# Minibinder designs against a DUF1772-domain protein

The target is a DUF1772-domain-containing protein from leotiomyceta fungi, possibly one domain of a longer chain. The site is almost entirely helical and largely hydrophobic, with some polar and charged side chains. The binder is a 64-residue minibinder with three helices and a short C-terminal tail.

Target sequence: MDSTTRVIQAIGLTSSIFLAGANIGASHLTVPLLYQQPISINTAFFKDFYIRGAVTLVPLSIVSASASAFAAYLVPSQRTIWVAAAVTTISQIPWTGLVMMGTNNRLNAIAASKVELEKASKEEVVDLLKRWRWMNIVRGSLALVGGLTAVWAAMSE

Starting binder: LELVIIIYNNLSPKNRKGYKIFITIVFKALYYREKMMDKIDKLDADDGEDAKEEKNKLADSPFW

In silico complex, binder last:
Amino acid sequence: MDSTTRVIQAIGLTSSIFLAGANIGASHLTVPLLYQQPISINTAFFKDFYIRGAVTLVPLSIVSASASAFAAYLVPSQRTIWVAAAVTTISQIPWTGLVMMGTNNRLNAIAASKVELEKASKEEVVDLLKRWRWMNIVRGSLALVGGLTAVWAAMSE
Amino acid sequence: LELVIIIYNNLSPKNRKGYKIFITIVFKALYYREKMMDKIDKLDADDGEDAKEEKNKLADSPFW
């Protein structure tokens, strides 16, 4: 196997594992720290956190899945495994759109509007953050499975 | 960069098209992230209400 193919495989697997670590780390370490804060603080924090996460992690998920898909093209004997890695990694996007979007929108709306902030309660915001945390663990697990699938393929060649 | 060109020249002609597509995706992703982070950092440094509204609009666009 030439070194060019190994570089593409390395990009796919490492970026998918990084995505998993970033998402699961956010859910394990960051989000629970917000539960005890006033809702004026924790919704503003979530909004800034969301923007910075999206700007970095969405493009990275596309790069990662594209690298794994290109690896499938480059290594026909392992095409099925590398396609599975790519599909699993990119499944973060439909998971976000179908499962997480409503929670994202409500949290960001509370942060963006004084009227919505005044209507919201601590109980509602903490519930939204707990939902987001769980859904983001699932999202991070999709990237983890995608990355581990890519690791298995790379080790089996 | 130099590595991108070296990899391109070492690929077979049939694989070069796929590589060009992949590298385009990488550079668009890097450019997008760099442009957006610069915008976020400038908005964070500005105390004005227009900056706050512009930052609020950023949360409507990203899909995360």

All structures and outcomes here are model predictions, untested by experiment. Each design is built on the best so far, called the working design, and compared with it. Swap positions always refer to the binder.

## Along helix 2

The first design swaps Y to L at position 32, in helix 2, where the tyrosine rests against target P59. The substitution is predicted to reduce affinity sharply, so the starting binder remains the working design. L32 finds no lasting contact, and binder I25 loses target V63. Aromatic rings stack well on proline, and the shorter leucine probably cannot reach it.

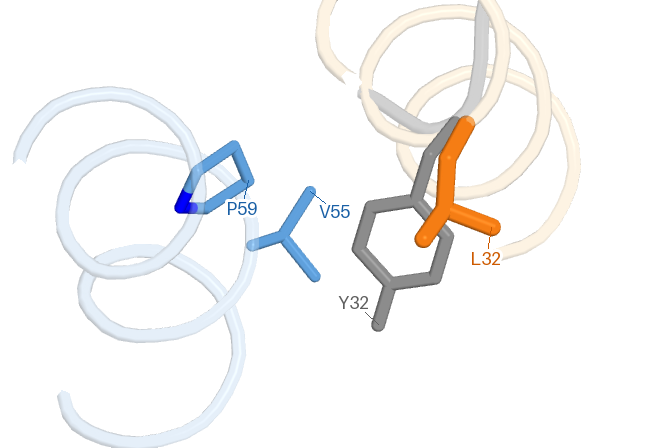
Y to L at position 32 beside target V55 and P59, with the old side chain gray, the new one orange and target residues blue, as in all close-ups. In every panel, a dashed line is a polar contact in that particular model; the text goes by what most predictions agree on, which may be fewer bonds.

Three helix 2 swaps come together: Y to W at position 19, I to V at 25 and A to V at 29. The old residues touch target F70, V63 with S66, and P59, respectively. According to the prediction, this variant binds worse than the working design, and it is dropped. W19 adds target I8 and V29 keeps P59, but V25 only grazes I62 and S66, and binder F22 loses target I11. Looser packing mid-helix may outweigh the larger ring, though no swap is isolated.

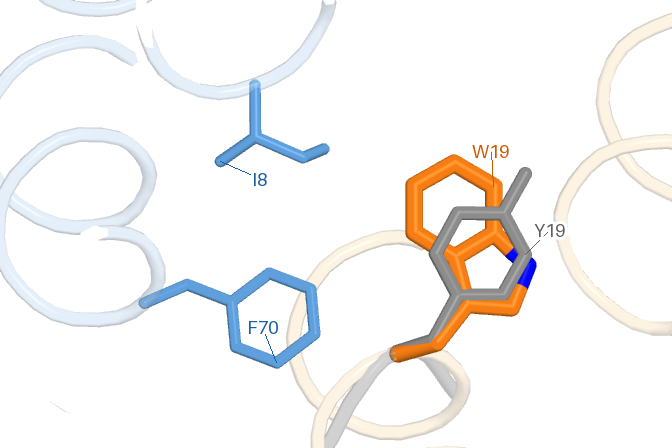
Y to W at position 19, with target I8 and F70.

The next design changes G to P at position 18, Y to F at 19 and R to S at 33. G18 skims target F70, Y19 packs against it, and R33 touches target V55 and hydrogen-bonds to T56. The predicted result is an affinity gain, and all three swaps enter the working design. P18 lies against target F70 and Y73, F19 keeps F70, and S33 hydrogen-bonds to the backbone of V55. Binder Y32, M37 and I40 also gain contacts. Proline offers a nonpolar ring and serine may let the helix sit closer, but the credit belongs to the set.

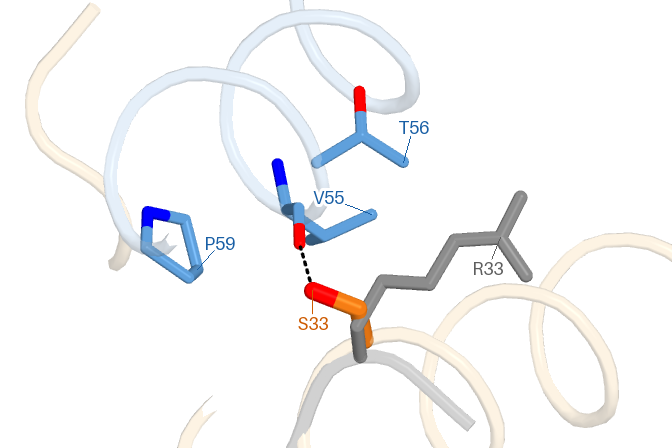
R to S at position 33, with target V55, T56 and P59.

## Helix 3 and the tail

In helix 3, L to K at position 58 replaces a side chain packed against target I51. On a quick computational pass, this seems to hurt binding, and leucine stays. K58 has no settled partner, and the salt bridge from binder K55 to target D48 disappears. A charged side chain is probably a poor cover for the greasy isoleucine.

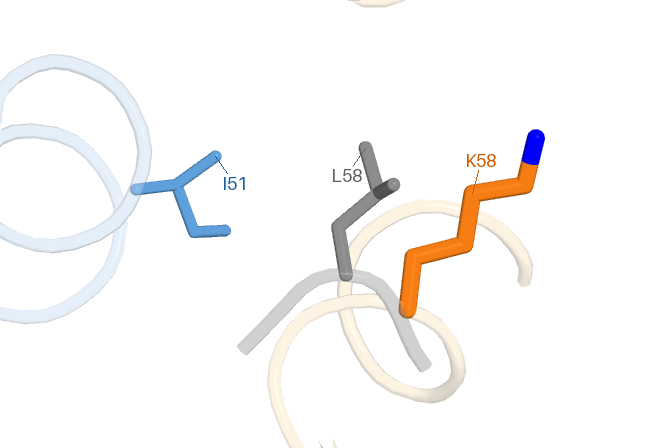
L to K at position 58, with target I51.

In the tail, F to V at position 63 replaces a ring that touches target I93, T96, G97 and M101. The binder with this swap is a comparable predicted hit to the working design, which stays unchanged. V63 only brushes target Y50, V58 and T96. The phenylalanine contacts apparently contribute less than their spread suggests.

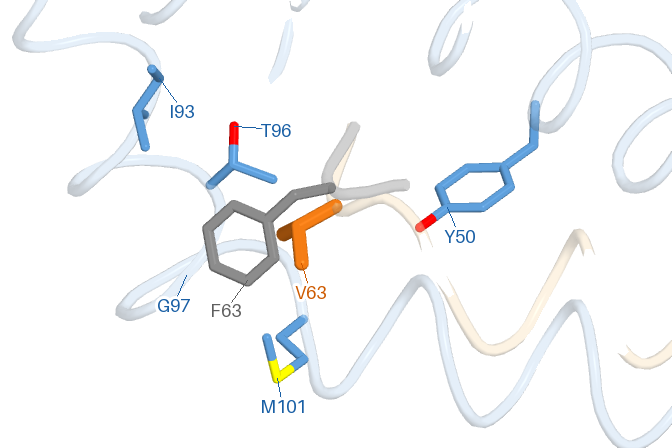
F to V at position 63, with target Y50, I93, T96, G97 and M101.

Next door comes W to I at position 64. The tryptophan sits among target F49, Y50, G53, A54, L57, V58, W132 and R139 and hydrogen-bonds to N23, while its backbone bonds to Y50, N104 and R139. The substitution reduces predicted affinity and is not kept. I64 makes only glancing contact with target A54 and V55. Isoleucine is hydrophobic too, so the pocket likely needs the size and flat shape of the indole.

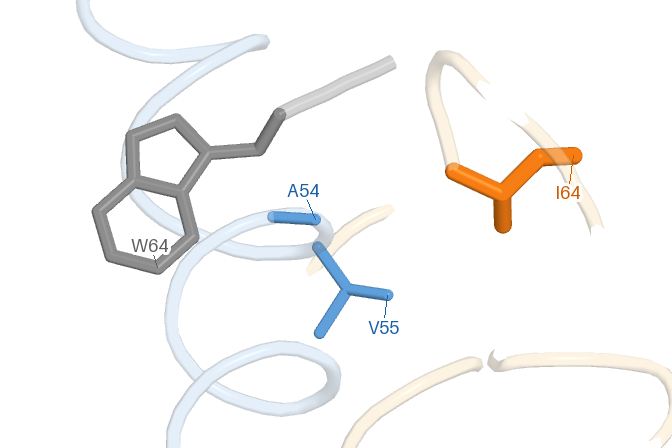
W to I at position 64, with target A54 and V55 and the old binder overlaid on the new pose.

## Helix 1 and the start of helix 2

N to D at position 15 puts a charge where helix 2 touches target L74. According to the prediction, the variant binds about as well as the working design, so asparagine stays. D15 keeps L74 and both packs against and hydrogen-bonds to target Y73. The new bond may simply offset the cost of taking water away from a carboxylate.

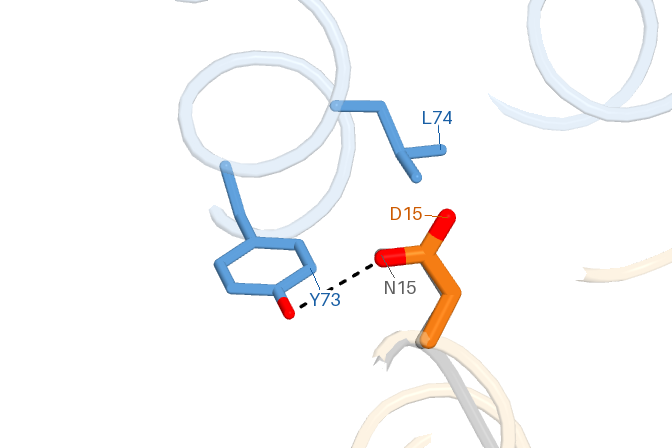
N to D at position 15, with target Y73 and L74.

In helix 1, I to L at position 7 alters a residue in only faint contact with target T4. A gain in affinity is predicted, and L7 joins the working design. It packs on target T4 and V7, and its backbone hydrogen-bonds to T4. Binder N10 now bonds to target S3, and binder F19 reaches T4. Leucine branches farther from the backbone and favors helices, which may seat this end better.

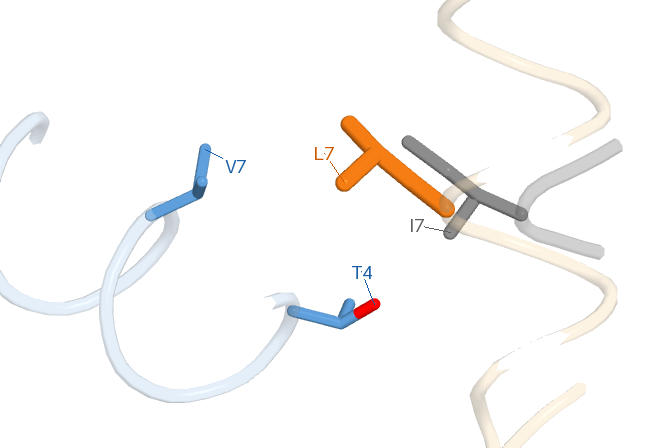
I to L at position 7, with target T4 and V7.

The following design combines N to M at position 15, P to S at 18 and S to D at 33. N15 touches target Y73 and L74, P18 touches F70 and Y73, and S33 bonds to the V55 backbone. In the model, the combination seems to hurt binding badly, and it is discarded. M15 moves to target R6, S18 bonds to S3, and D33 hardly reaches T56. Binder V26, A29 and M37 each lose a hydrophobic partner. Helix 2 appears displaced, though the responsible swap cannot be singled out.

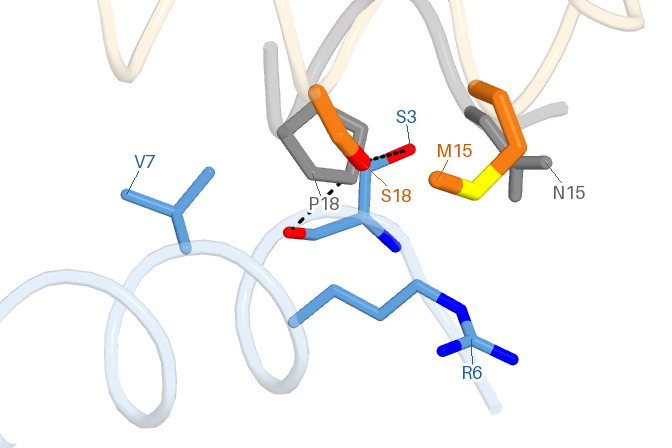
P to S at position 18 and N to M at 15, with target S3, R6 and V7 and the old binder overlaid on the new pose.

## The tail and the long helical face

F to I at position 63 revisits the tail, where the ring now touches only target I93. This binder is a comparable hit in the prediction, and the working design keeps phenylalanine. I63 packs on target V58, and its backbone bonds to Y50. As with valine, the position seems to tolerate a smaller hydrophobic residue.

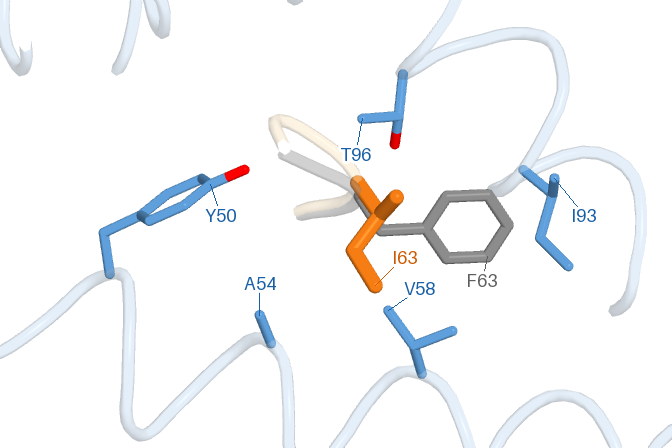
F to I at position 63, with target Y50, A54, V58, I93 and T96.

Another design takes F to Y at position 22, I to M at 40 and L to Y at 58. F22 nestles among target I8, I11, S66, A67 and F70, I40 covers I51, R52 and V55, and L58 touches I51. The substitutions greatly reduce predicted affinity and are dropped. The binder shifts, and its L7 loses target T4 and V7. Y22 lies on target A10, I11 and T14, hydrogen-bonding to T14, while M40 keeps only R52 and Y58 touches I51 and V55. The added hydroxyl at 22 may not suit the mostly nonpolar pocket, but either other swap could contribute.

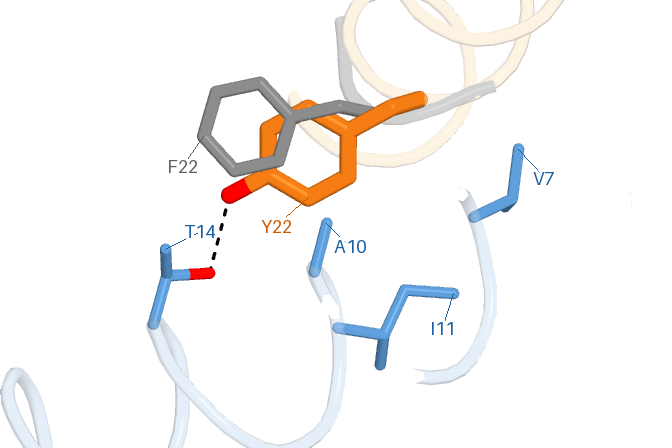
F to Y at position 22, with target V7, A10, I11 and T14 and the old binder overlaid on the new pose.

P to M at position 18 changes the residue lying against target F70 and Y73. The prediction has this variant binding much like the working design, so proline stays. M18 touches the same rings, suggesting that nonpolar contact matters more here than proline's rigidity.

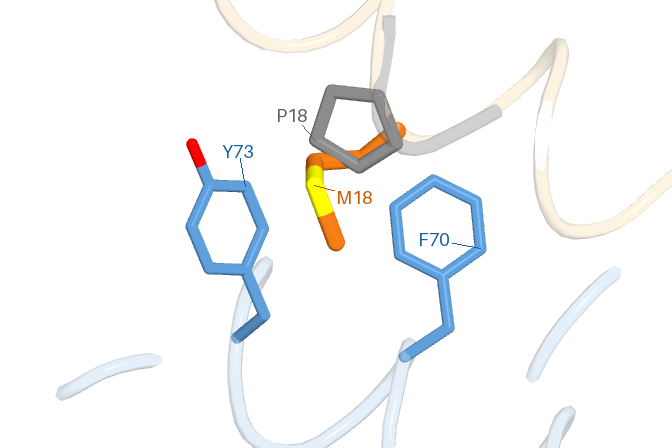
P to M at position 18, with target F70 and Y73.

Y to L at position 32 returns, alongside K to A at 55 and N to Y at 56. Y32 touches target V55 and P59, K55 pairs with D48, and N56 bonds to K47 and touches A112. The predicted affinity loss is large, and nothing carries forward. None of the new side chains holds a contact, and binder L58 leaves target I51. Since the swap at 32 is costly alone, the price of losing the polar links in helix 3 remains uncertain.

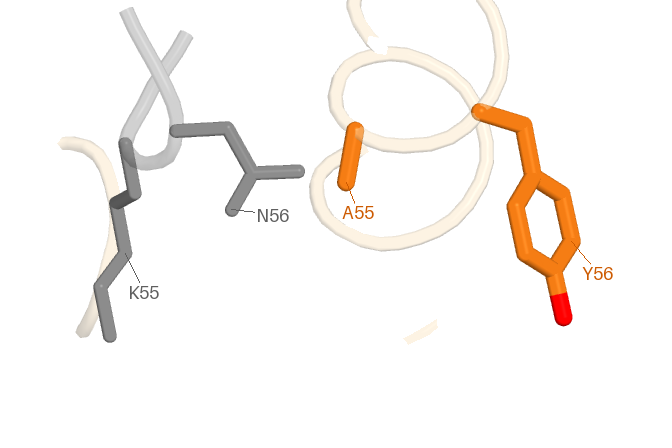
N to Y at position 56 and K to A at 55, with the old binder overlaid on the new pose and no target residue near enough to draw.

## Across the interface

This design swaps L to D at position 7, F to Y at 19 and N to H at 56. L7 sits on target T4 and V7, F19 on T4, I8 and F70, and N56 touches A112 and bonds to K47. The set seems to hurt modelled binding and is set aside. D7 makes no stable contact, Y19 keeps only F70, and H56 touches K47 and A112 without the hydrogen bond. More polar side chains probably loosen the packing around target T4, although the effects are not separable.

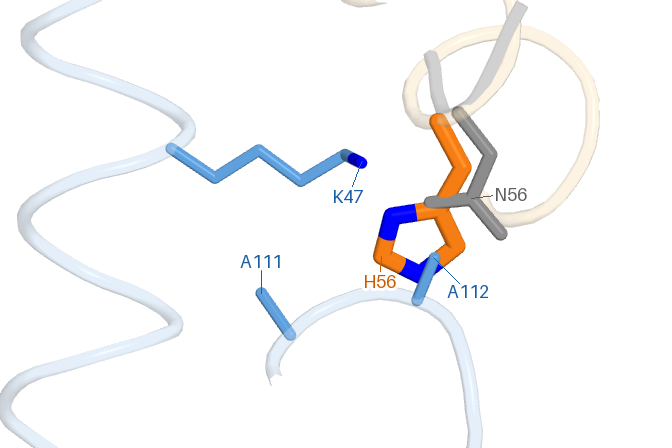
N to H at position 56, with target K47, A111 and A112.

Next are L to H at position 11, F to W at 22 and A to K at 29. L11, in the loop after helix 1, touches target T4, F22 occupies its pocket between I11 and F70, and A29 touches P59. This binder is a weaker predicted hit than the working design and is not adopted. H11 adds target L74, W22 loses I11 but hydrogen-bonds to S66, and K29 spreads over P59, I62 and V63. The contacts do not clearly explain the loss, though crowding or a charge on nonpolar surface could.

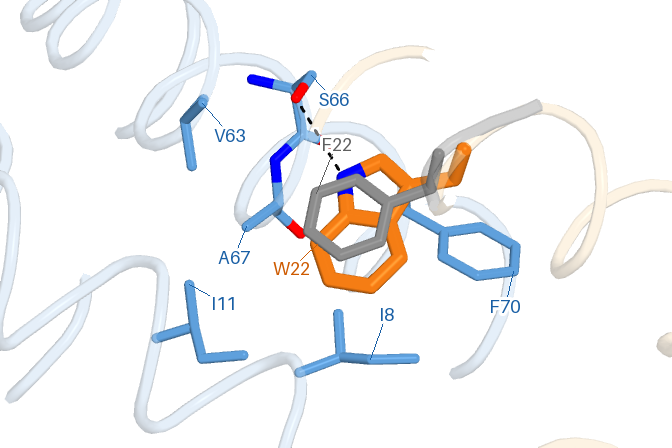
F to W at position 22, with target I8, I11, V63, S66, A67 and F70.

I to H at position 25 comes with F to M at 63 and W to E at 64. I25 touches target V63 and S66, F63 touches I93, and W64 fills the pocket lined by Y50 and W132. These substitutions are predicted to reduce affinity and are left behind. H25 and E64 find no regular partners, while M63 touches target V58 and P59. Emptying the tryptophan pocket is a likely cause, given the isoleucine result, and H25 may add to it.

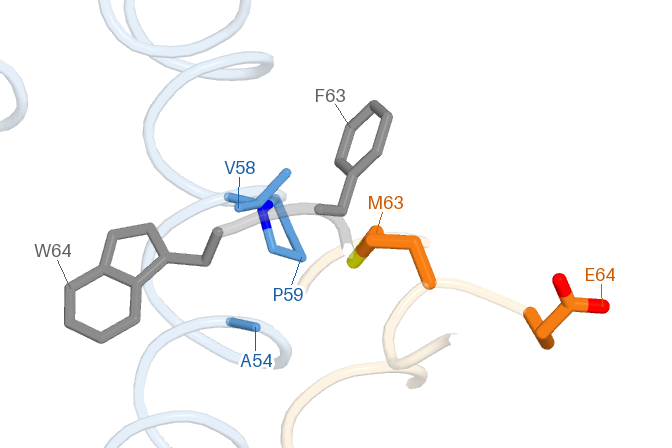
W to E at position 64 and F to M at 63, with target A54, V58 and P59 and the old binder overlaid on the new pose.

## Around target Y50 and I51

P to L at position 62 changes a tail residue that just brushes target Y50. According to the prediction, the variant binds better, and it becomes the working design. L62 packs on target I51, A54 and V55, and its backbone bonds to Y50. The longer side chain likely covers hydrophobic surface that proline misses, outweighing the loss of the bond from binder W64 to target N23.

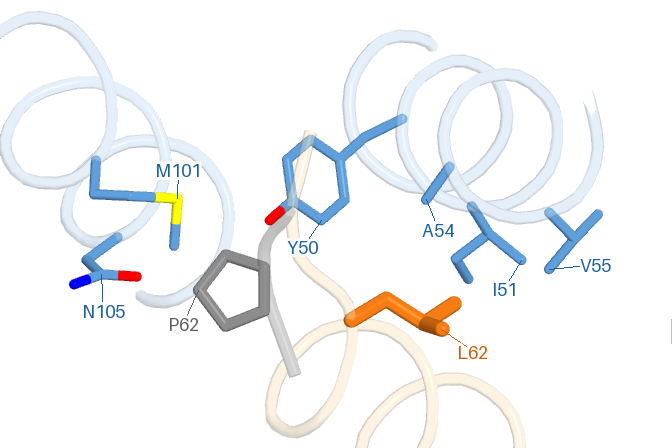
P to L at position 62, with target Y50, I51, A54, V55, M101 and N105.

L to M at position 58 again varies the residue against target I51. Predicted affinity is at parity, and leucine is retained. M58 preserves the contact that lysine loses, consistent with a need for an uncharged, greasy side chain.

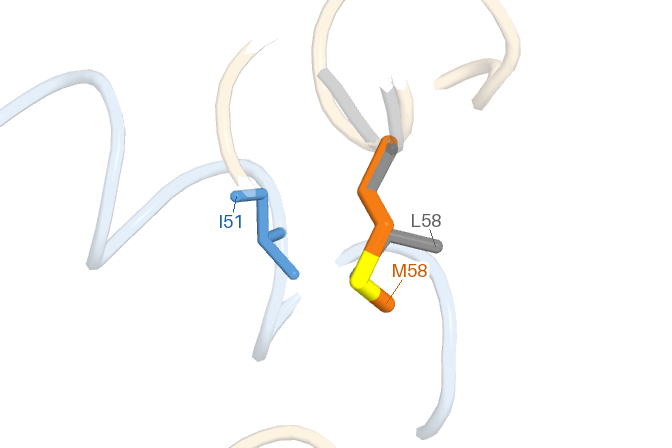
L to M at position 58, with target I51.

Another combination is L to G at position 7, F to Y at 19 and W to R at 64. L7 covers target T4 and V7, F19 touches T4, I8 and F70, and W64 sits in its pocket. By the model's estimate, this seems to hurt binding severely, and it is dropped. G7 keeps only the backbone bond to T4, Y19 loses I8, and R64 merely grazes target M101. Binder L58 and A59 also leave target I51. Weakening both ends at once probably explains the size of the loss.

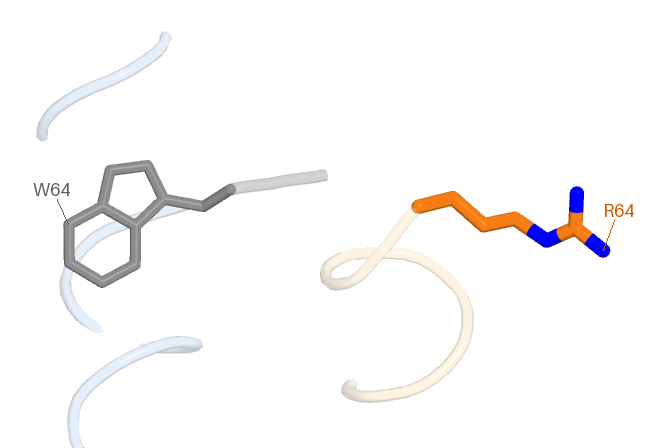
W to R at position 64, with the old binder overlaid on the new pose and no target residue near enough to draw.

## What this target wants

The best design overall carries I to L at position 7, G to P at 18, Y to F at 19, R to S at 33 and P to L at 62. Its predicted binding is far better than the starting binder's, and its interface is modelled with confidence.

Final binder: LELVIILYNNLSPKNRKPFKIFITIVFKALYYSEKMMDKIDKLDADDGEDAKEEKNKLADSLFW

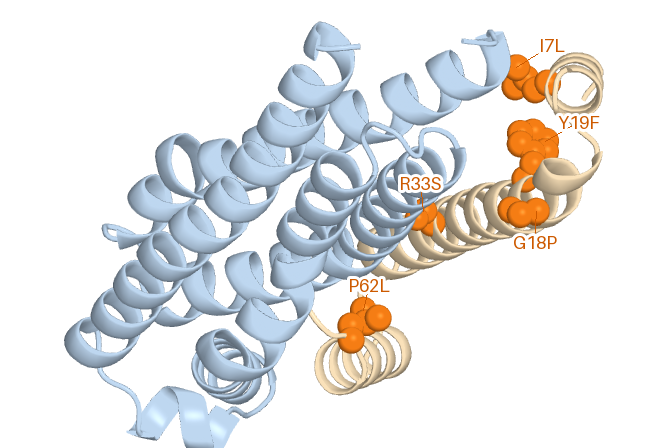
The whole final complex, with the target pale blue, the binder pale orange and side chains that differ from the start as orange spheres.

The predictions favor a long, mostly hydrophobic contact held at both ends. Single swaps give the clearest support: leucine at binder position 7 against target T4 and V7, tyrosine at 32 over P59, leucine or methionine at 58 on I51, leucine at 62 across I51, A54 and V55, and tryptophan at 64 in the pocket by Y50 and W132.

Combined swaps suggest, less firmly, keeping phenylalanine at 19 and 22, isoleucine at 25 and 40, small residues at 29 and 33, and the polar links from binder K55 and N56 to target D48 and K47. There is latitude at 15 for asparagine or aspartate, at 18 for proline or methionine, and at 63 for phenylalanine, valine or isoleucine.

The predictions disfavor trading the rings at 32 and 64 for smaller aliphatic side chains, and placing charges against the target's nonpolar patches. Extra contacts alone do not guarantee better predicted binding.